# Substitutions in a minibinder against 3-aminobutyryl-CoA ammonia lyase

The target is 3-aminobutyryl-CoA ammonia lyase from Eubacteriales, possibly a single domain of it.

Target sequence: MSEQSVTFRYRMSDRDVFYGGGVVNGARSITLANEAANRLMAKVFQNTGHCIEVRKVRLYEPCFAGDYMEFMARVRKMEGNRAVLEVRSFKIIEVPENPPYPSSIDVLPEPLLSTVVQFVYETY

Starting minibinder: SPPTEEDVKQLALVALHFGIDPKEIKKALESGKTPEEKFQALLKLGVKHADELKPEVLALVDMIMSAKGKPSKELIDSPFFKFLMAVKNH

A model of the two together, with the target as the first chain:
């Protein structure tokens, strides 16, 4: 049985980097998490609904320009007419620190958790 | 309640996710002896870079505050949100 979930992948680019060191702006990752939540609402409820709460934000592995990220959104539970959604982002492919070629990438042996965000939406 | 070791770890990760140099983060962590001292040093580090960080922090706060029910108490009390507020309010 498939879960109530949405998954999409996004390659971080130089446009997503704000500050030195090549680290992608944390606000960008959370914005993409919110987009994943909106897509999940459309898929599951046929209604984008309204975000009424950002409940939790936790940060783990940072991401860099060139990294490939995967955003997985799921319905964690229902609280009456409110859906508690959880979005997890993972780094799945990274640019190696000392690449033998400019276009080199590494497929990680397992995804590295980067962010966890919980949203609450009214489903109407 | 006072910051825990986990709170310090999360705040350091927040600083890292906003692109603050890892060497500065390490120095801030080493400058304090207690979790509370380390936590305050990390907040001051965010404030040190506030002019550079503020546009993204304001956009993120705006997204969070546009939610009809406002941020949860858990979020308000979190190291993540405290960092945003320290930067925003400077």
């Amino acid at each position: 049985m498939s879960e109530q979930s949405v998954t999409f992948r996004y390659r971080m680019s130089d446009r997503d980097v704000f500050y030195g060191g090549g680290v992608v702006n944390g606000a960008r990752s959370i914005t993409l998490a919110n987009e994943a939540a909106n897509r999940l609402m459309a898929k599951v409820f046929q209604n984008t609904g309204h975000c009424i709460e950002v409940r939790k934000v936790r940060l783990y592995e940072p991401c860099f320009a060139g990294d490939y990220m995967e955003f997985m959104a799921r319905v964690r539970k229902m609280e009456g007419n409110r859906a508690v959604l959880e979005v997890r982002s993972f780094k799945i492919i990274e640019v190696p620190e000392n690449p033998p070629y400019p276009s080199s990438i590494d497929v990680l042996p397992e995804p590295l958790l980067s962010t966890v965000v919980q949203f609450v939406y009214e489903t109407y | 309640s006072p910051p825990t070791e986990e709170d310090v770890k999360q705040l350091a990760l927040v600083a890292l996710h906003f692109g603050i140099d890892p060497k500065e983060i390490k120095k801030a962590l080493e400058s304090g002896k207690t979790p509370e001292e380390k936590f305050q040093a990390l907040l001051k580090l965010g404030v040190k870079h506030a002019d550079e960080l503020k546009p993204e922090v304001l956009a993120l706060v705006d997204m969070i505050m546009s939610a009809k029910g406002k941020p949860s108490k858990e979020l308000i009390d979190s190291p993540f949100f405290k960092f945003l507020m320290a930067v925003k309010n400077h």

All structures here are computer models, and every effect on binding is predicted from them rather than measured.

Variant 1. The binder bearing p.His17Leu is predicted to hold the target far less well than its parent, the starting design. In helix 1, His17 lies against target Leu59 and Pro62 and hydrogen-bonds to the backbone of Tyr60 and Glu61, while its own backbone pairs with target Gly26. A leucine side chain cannot form hydrogen bonds, which may explain why the model finds no reliable placement for this binder. The parent stays.

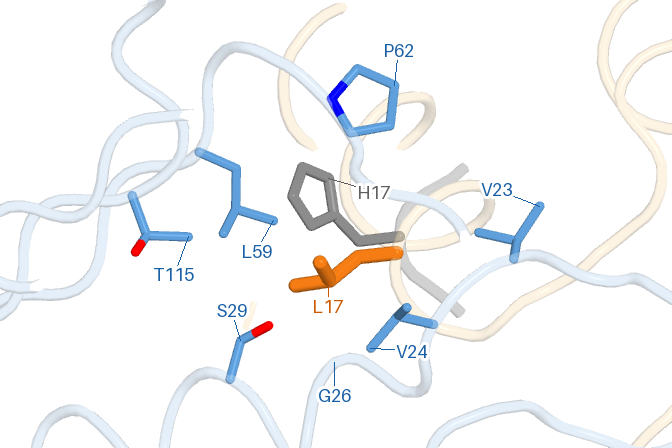
The p.His17Leu site with target Gly26, Leu59 and Pro62, showing the old side chain in gray, the new in orange and target residues in blue. Dashes in these pictures mark polar contacts in a single prediction; a bond that most other predictions lack is treated as absent in the text.

Variant 2. Taken together, p.Ile20Leu + p.Ala67Val + p.Phe80Gly appear to disfavor predicted binding strongly, and the variant is dropped. In the parent, loop residue Ile20 only grazes target Tyr19, loop residue Ala67 sits against target Cys51 and Ile52, and Phe80 in helix 5 covers target Ile30 and Val57. Removing the ring or crowding the loop could each do harm, but the modelled complex is too uncertain to tell.

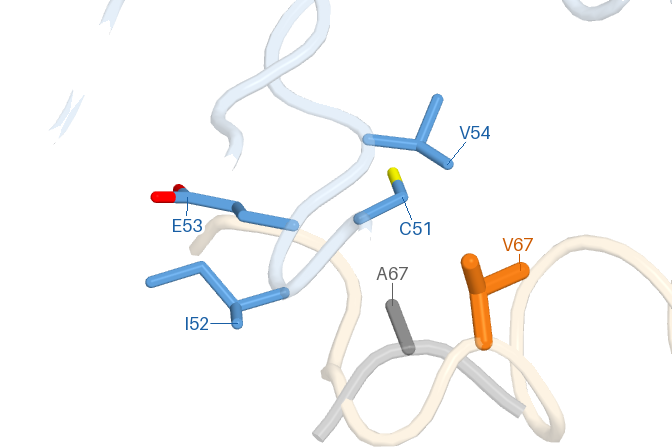
The p.Ala67Val site with target Cys51, Ile52, Glu53 and Val54.

Variant 3. For p.Gln10Asn + p.Glu56Arg + p.Lys70Gln, predicted affinity stays about level, and the parent is retained. In helix 1, the shorter Asn10 loses a hydrogen bond to the backbone of target Leu59 and hardly reaches Arg58. In helix 3, Arg56 meets target Phe18 and Asn25 just as glutamate does, suggesting that charge matters little there. Loop position 70 remains peripheral.

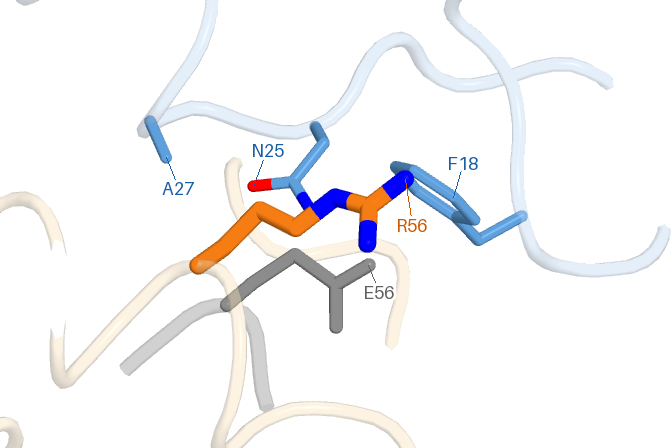
The p.Glu56Arg site with target Phe18, Asn25 and Ala27.

Variant 4. Computed affinity following p.His49Ala turns out higher, making this the new parent. Alanine gives up the histidine's hydrogen bond to target Tyr19 but still touches that residue. Binder Leu53 now reaches Tyr19 too, and binder Phe80 gains target Leu59. A smaller side chain may let helix 3 settle more comfortably, so a hydrogen bond is not always worth keeping.

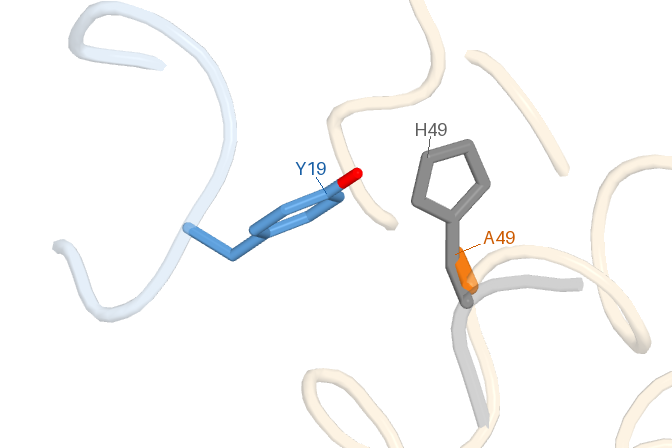
The p.His49Ala site with target Tyr19.

Variant 5. The binder bearing p.Ala49Gly + p.Leu53Ala + p.Glu74Gln is expected to bind much more weakly than the parent and is set aside. In helix 3, Gly49 scarcely meets target Tyr19, although Ala53 touches both Phe18 and Tyr19. In helix 4, Gln74 loses the glutamate's contact with target Lys56. Binder Gln10 and Leu13 also give up contacts with target Leu59. Trimming helix 3 this far may shift the whole binder, though the lost charge could contribute.

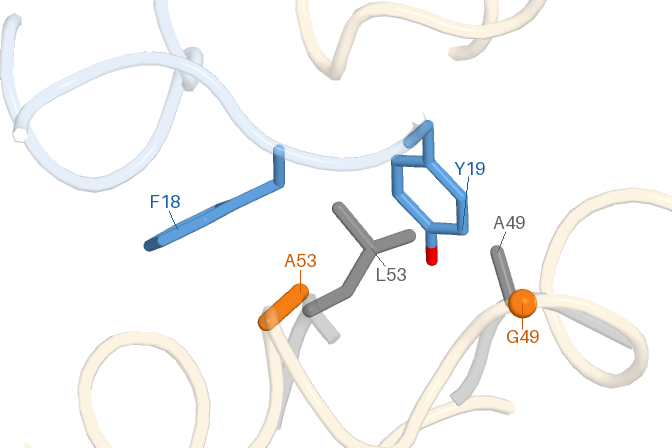
The p.Leu53Ala and p.Ala49Gly sites with target Phe18 and Tyr19, the old binder overlaid on the new pose.

Variant 6. As a pair, p.Leu13Phe + p.Gly69Glu appear to favor predicted binding strongly, and both are carried forward. In helix 1, Phe13 offers a broader hydrophobic face to the same target residues, Leu59 and Tyr60. In the loop, Glu69 keeps the glycine's backbone hydrogen bond to target Ile52, rests against that residue and adds a salt bridge to Arg82, despite the like charge of target Glu53 nearby. Either substitution could supply the gain.

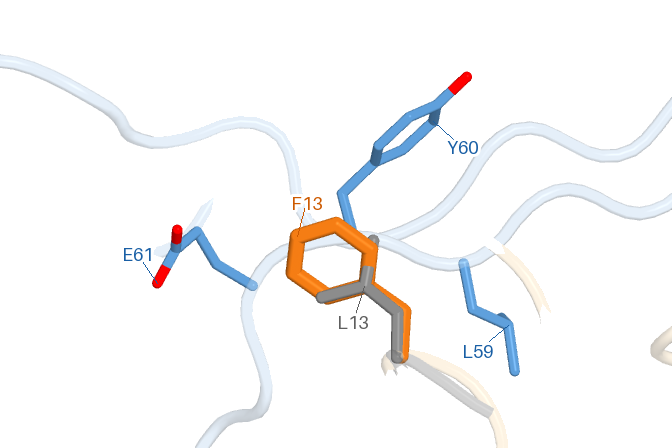
The p.Leu13Phe site with target Leu59, Tyr60 and Glu61.

Variant 7. For p.Glu6Asp + p.Val14Ile + p.Leu53Ile, modelled affinity rises, and the variant becomes the parent. In helix 1, Asp6 preserves the salt bridge to target Arg58, and the larger Ile14 still meets target Leu59. In helix 3, position 53 switches from target Tyr19 to target Phe18, which the binder's own Phe18 now also touches. Closer packing around that target ring is a plausible benefit, but no substitution is isolated.

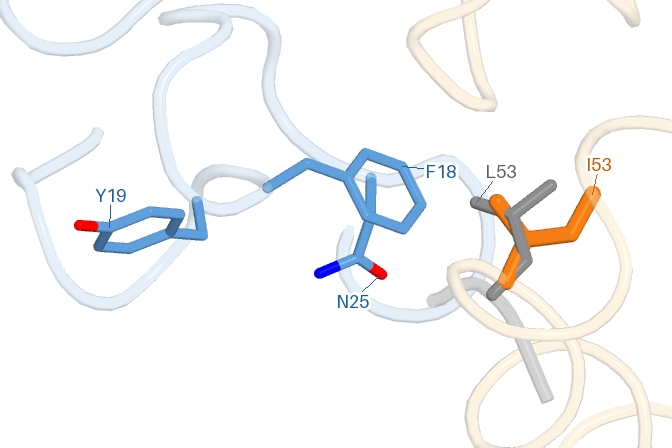
The p.Leu53Ile site with target Phe18, Tyr19 and Asn25.

Variant 8. Predicted affinity following p.His17Asn + p.Lys68Val + p.Leu75Trp turns out much lower, so the parent stands. Asn17 keeps most of the histidine's contacts but loses the hydrogen bond to target Glu61. In the loop, Val68 moves to target Glu53 and Val54, giving up backbone bonds to Cys51 and Ile52 and a salt bridge to Glu122. In helix 4, Trp75 trades target Val54 and Arg55 for Val57. The lost polar anchors probably contribute.

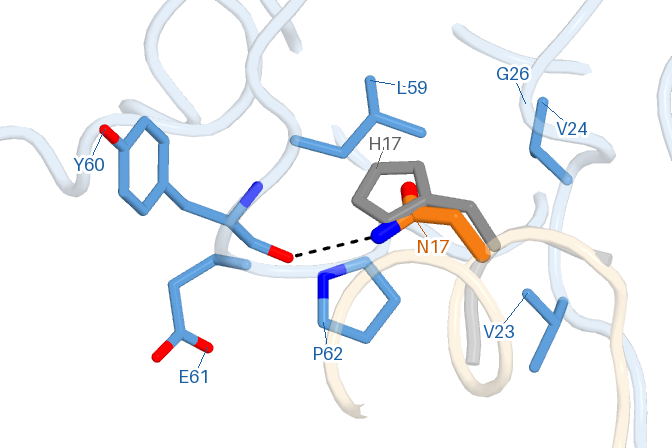
The p.His17Asn site with target Gly26, Leu59, Tyr60, Glu61 and Pro62.

Variant 9. The binder bearing p.Leu60Val is predicted to hold the target about as well as the parent, which is kept. From helix 3, valine touches the same target helix residues as leucine, Ala27 and Ile30. This nonpolar patch seems to accept either size of aliphatic side chain.

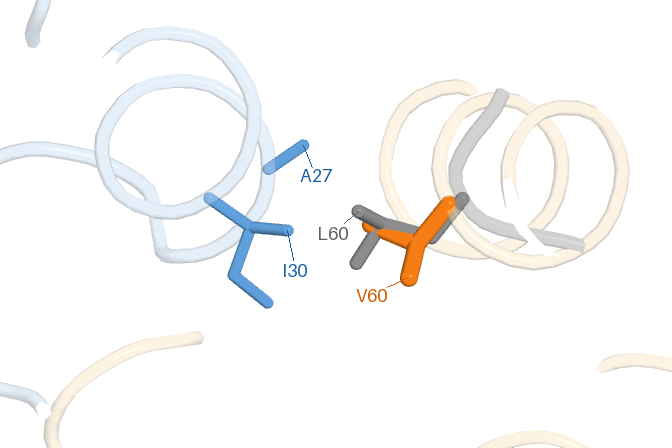
The p.Leu60Val site with target Ala27 and Ile30.

Variant 10. In combination, p.Ser72Gly + p.Leu75His appear to disfavor computed binding and are not adopted. Loop residue Gly72 lacks the serine hydroxyl and loses the hydrogen bond to target Glu53. His75 retains contact with target Val54 and Arg55 and adds a hydrogen bond to the Val54 backbone. However, binder Lys68 loses its backbone bond to target Cys51, suggesting a loosened loop that the new bond cannot offset.

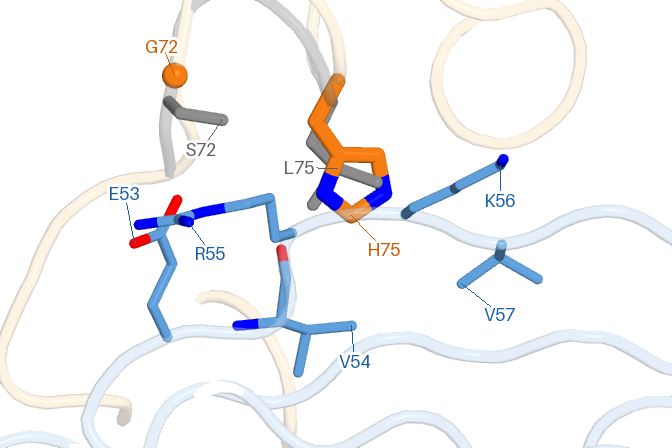
The p.Leu75His and p.Ser72Gly sites with target Glu53, Val54 and Arg55.

Variant 11. For p.Phe13Leu + p.Glu69Tyr, expected affinity falls, leaving the parent in place. Restoring Leu13 keeps the contacts with target Leu59 and Tyr60, though with a smaller side chain. Tyr69 preserves the backbone bond to target Ile52 and lies against Arg82, but a neutral ring cannot form the salt bridge. Both features added in variant 6 are removed at once, so their shares remain unresolved.

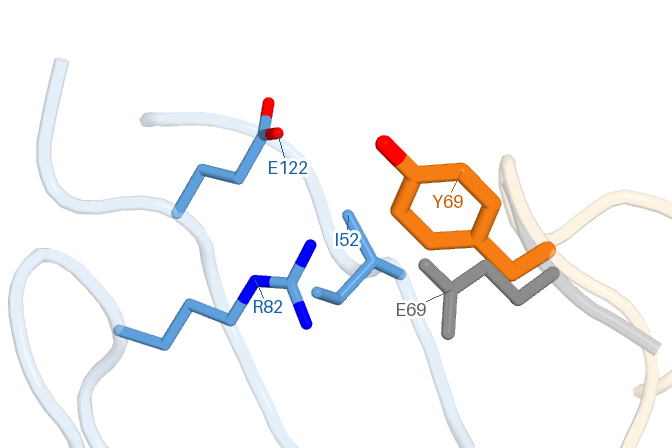
The p.Glu69Tyr site with target Ile52, Arg82 and Glu122.

Variant 12. Predicted affinity following p.Asp6Ser + p.Gln10Lys + p.Phe18Ile turns out far lower, and these helix 1 substitutions are discarded. In the parent, Asp6 and Gln10 engage target Arg58, and binder Phe18 meets target Phe18. Removing an acid while adding a positive charge near the arginine may be repulsive, and an aromatic contact is at stake too. With no dependable model of the complex, these remain conjectures.

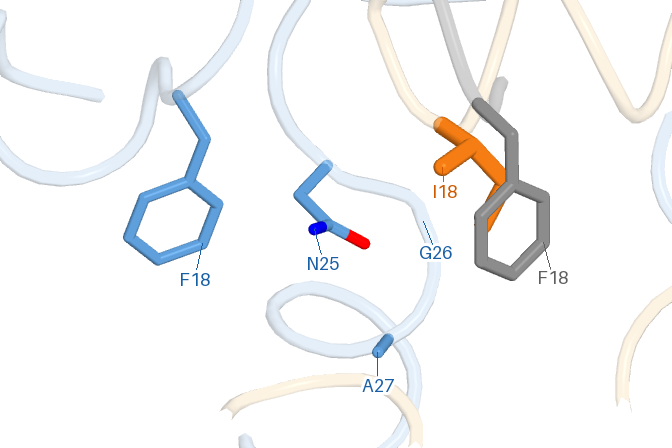
The p.Phe18Ile site with target Phe18, Asn25, Gly26 and Ala27.

Variant 13. The binder bearing p.Glu69Trp is modelled to bind less tightly than the parent and is not kept. Tryptophan spreads across target Asn34, Cys51, Ile52, Val54 and Phe119, but position 69 loses both the Arg82 salt bridge and its backbone bond to Ile52, which passes to binder Lys70. Farther away, binder His17 loses its backbone bond to target Gly26. This single substitution suggests that added bulk here does not repay the disturbed polar contacts.

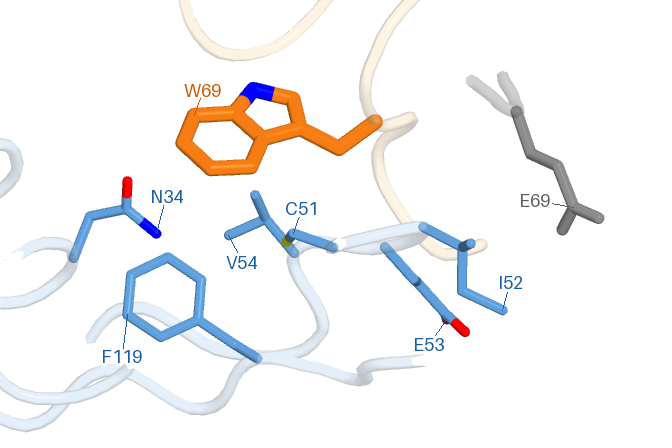
The p.Glu69Trp site with target Asn34, Cys51, Ile52, Val54 and Phe119, the old binder overlaid on the new pose.

Variant 14. Taken together, p.Glu69Tyr + p.Leu75Tyr + p.Phe80Met appear to disfavor predicted binding heavily, and the parent remains. This time Tyr69 lies along target Cys51, Ile52 and Glu53, with neither the salt bridge nor the backbone bond. Tyr75 only brushes target Val54 and Arg55, while Met80 keeps target Val57 and Leu59 but loses Ile30. Weakening the loop, helix 4 and helix 5 together may account for the size of the drop.

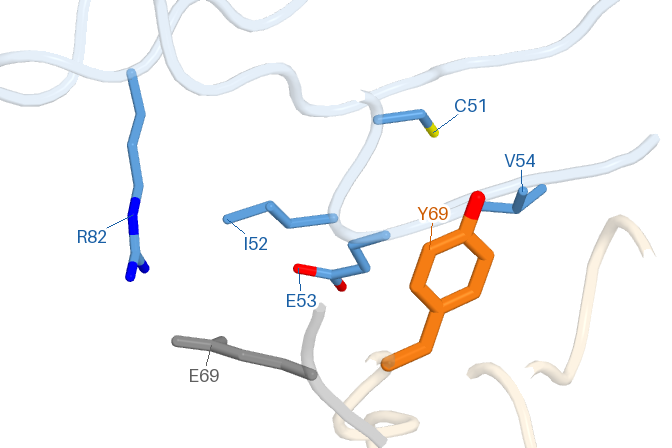
The p.Glu69Tyr site with target Cys51, Ile52, Glu53, Val54 and Arg82.

Variant 15. For p.Leu60Gln, computed affinity falls relative to the parent, which is retained. Glutamine still touches target Ala27 and Ile30 and even adds a hydrogen bond to the Ala27 backbone, while binder Leu16 loses target Pro62. Since valine is tolerated here, the likely cost is burying a polar amide against a hydrophobic patch.

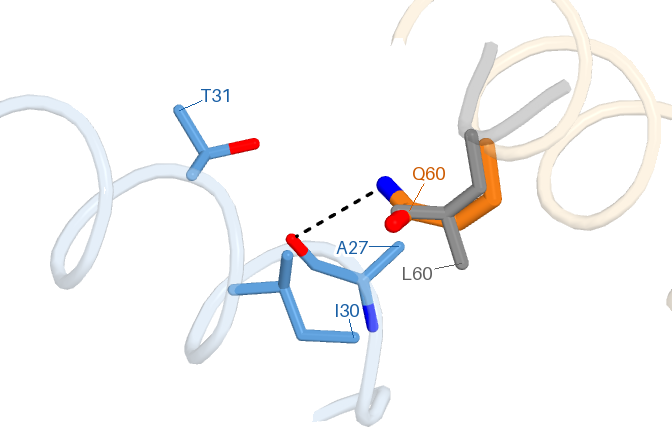
The p.Leu60Gln site with target Ala27, Ile30 and Thr31.

Variant 16. Predicted affinity following p.Phe13Tyr + p.Phe18Thr + p.Glu69Pro turns out much lower, and the variant is rejected. Tyr13 keeps target Leu59 and Tyr60, but both Thr18 and binder Ile53 lose touch with target Phe18. Pro69 rests along target Cys51 to Val54 without the Arg82 salt bridge or the backbone bond to Ile52, and proline has no amide hydrogen to donate. Losses at both sites probably add up.

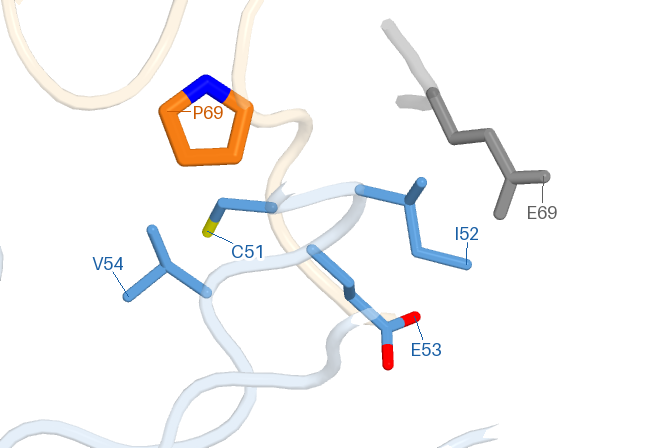
The p.Glu69Pro site with target Cys51, Ile52, Glu53 and Val54, the old binder overlaid on the new pose.

The best design overall is variant 7, which carries p.Glu6Asp + p.Leu13Phe + p.Val14Ile + p.His49Ala + p.Leu53Ile + p.Gly69Glu. It is predicted to bind far better than the starting design, and its interface is modelled with confidence.

Final minibinder: SPPTEDDVKQLAFIALHFGIDPKEIKKALESGKTPEEKFQALLKLGVKAADEIKPEVLALVDMIMSAKEKPSKELIDSPFFKFLMAVKNH

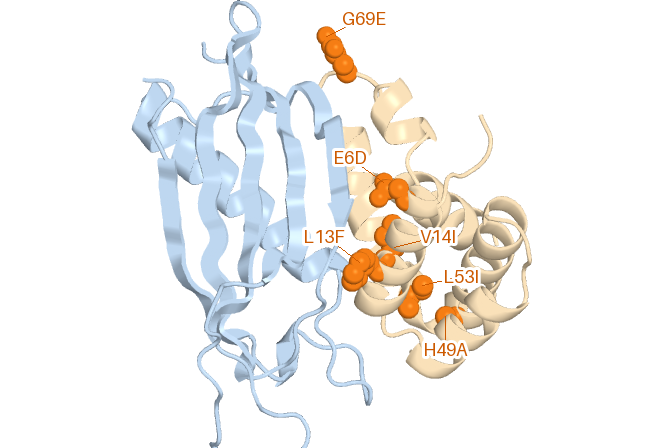
The whole final complex, with the target pale blue, the binder pale orange and side chains that differ from the start as orange spheres.

In helix 1, the predictions favor His17 for its hydrogen bonds to the target backbone, hydrophobic Phe13 and Ile14 against target Leu59, and an acid at position 6 facing target Arg58. Around target Phe18 and Tyr19, they favor binder Phe18, Ile53 and a small alanine at position 49. Binder position 60 suits leucine or valine against target Ala27 and Ile30. Along the target strand from Cys51 to Val57, the favored loop forms backbone hydrogen bonds, with binder Lys68 pairing with target Glu122 and binder Glu69 with target Arg82. Binder Leu75 and Phe80 supply the neighboring hydrophobic cover.

The clearest changes to avoid, each tested singly, are leucine at binder position 17, glutamine at 60 and tryptophan at 69, along with a return to histidine at 49. The other preferences rest on combined substitutions and are less certain. These also caution against rings at position 75, shrinking Phe18 or Phe80, and adding positive charge near target Arg58. Overall, the predictions favor well-fitted hydrophobic side chains and intact backbone and charge pairings over extra bulk or an isolated new hydrogen bond.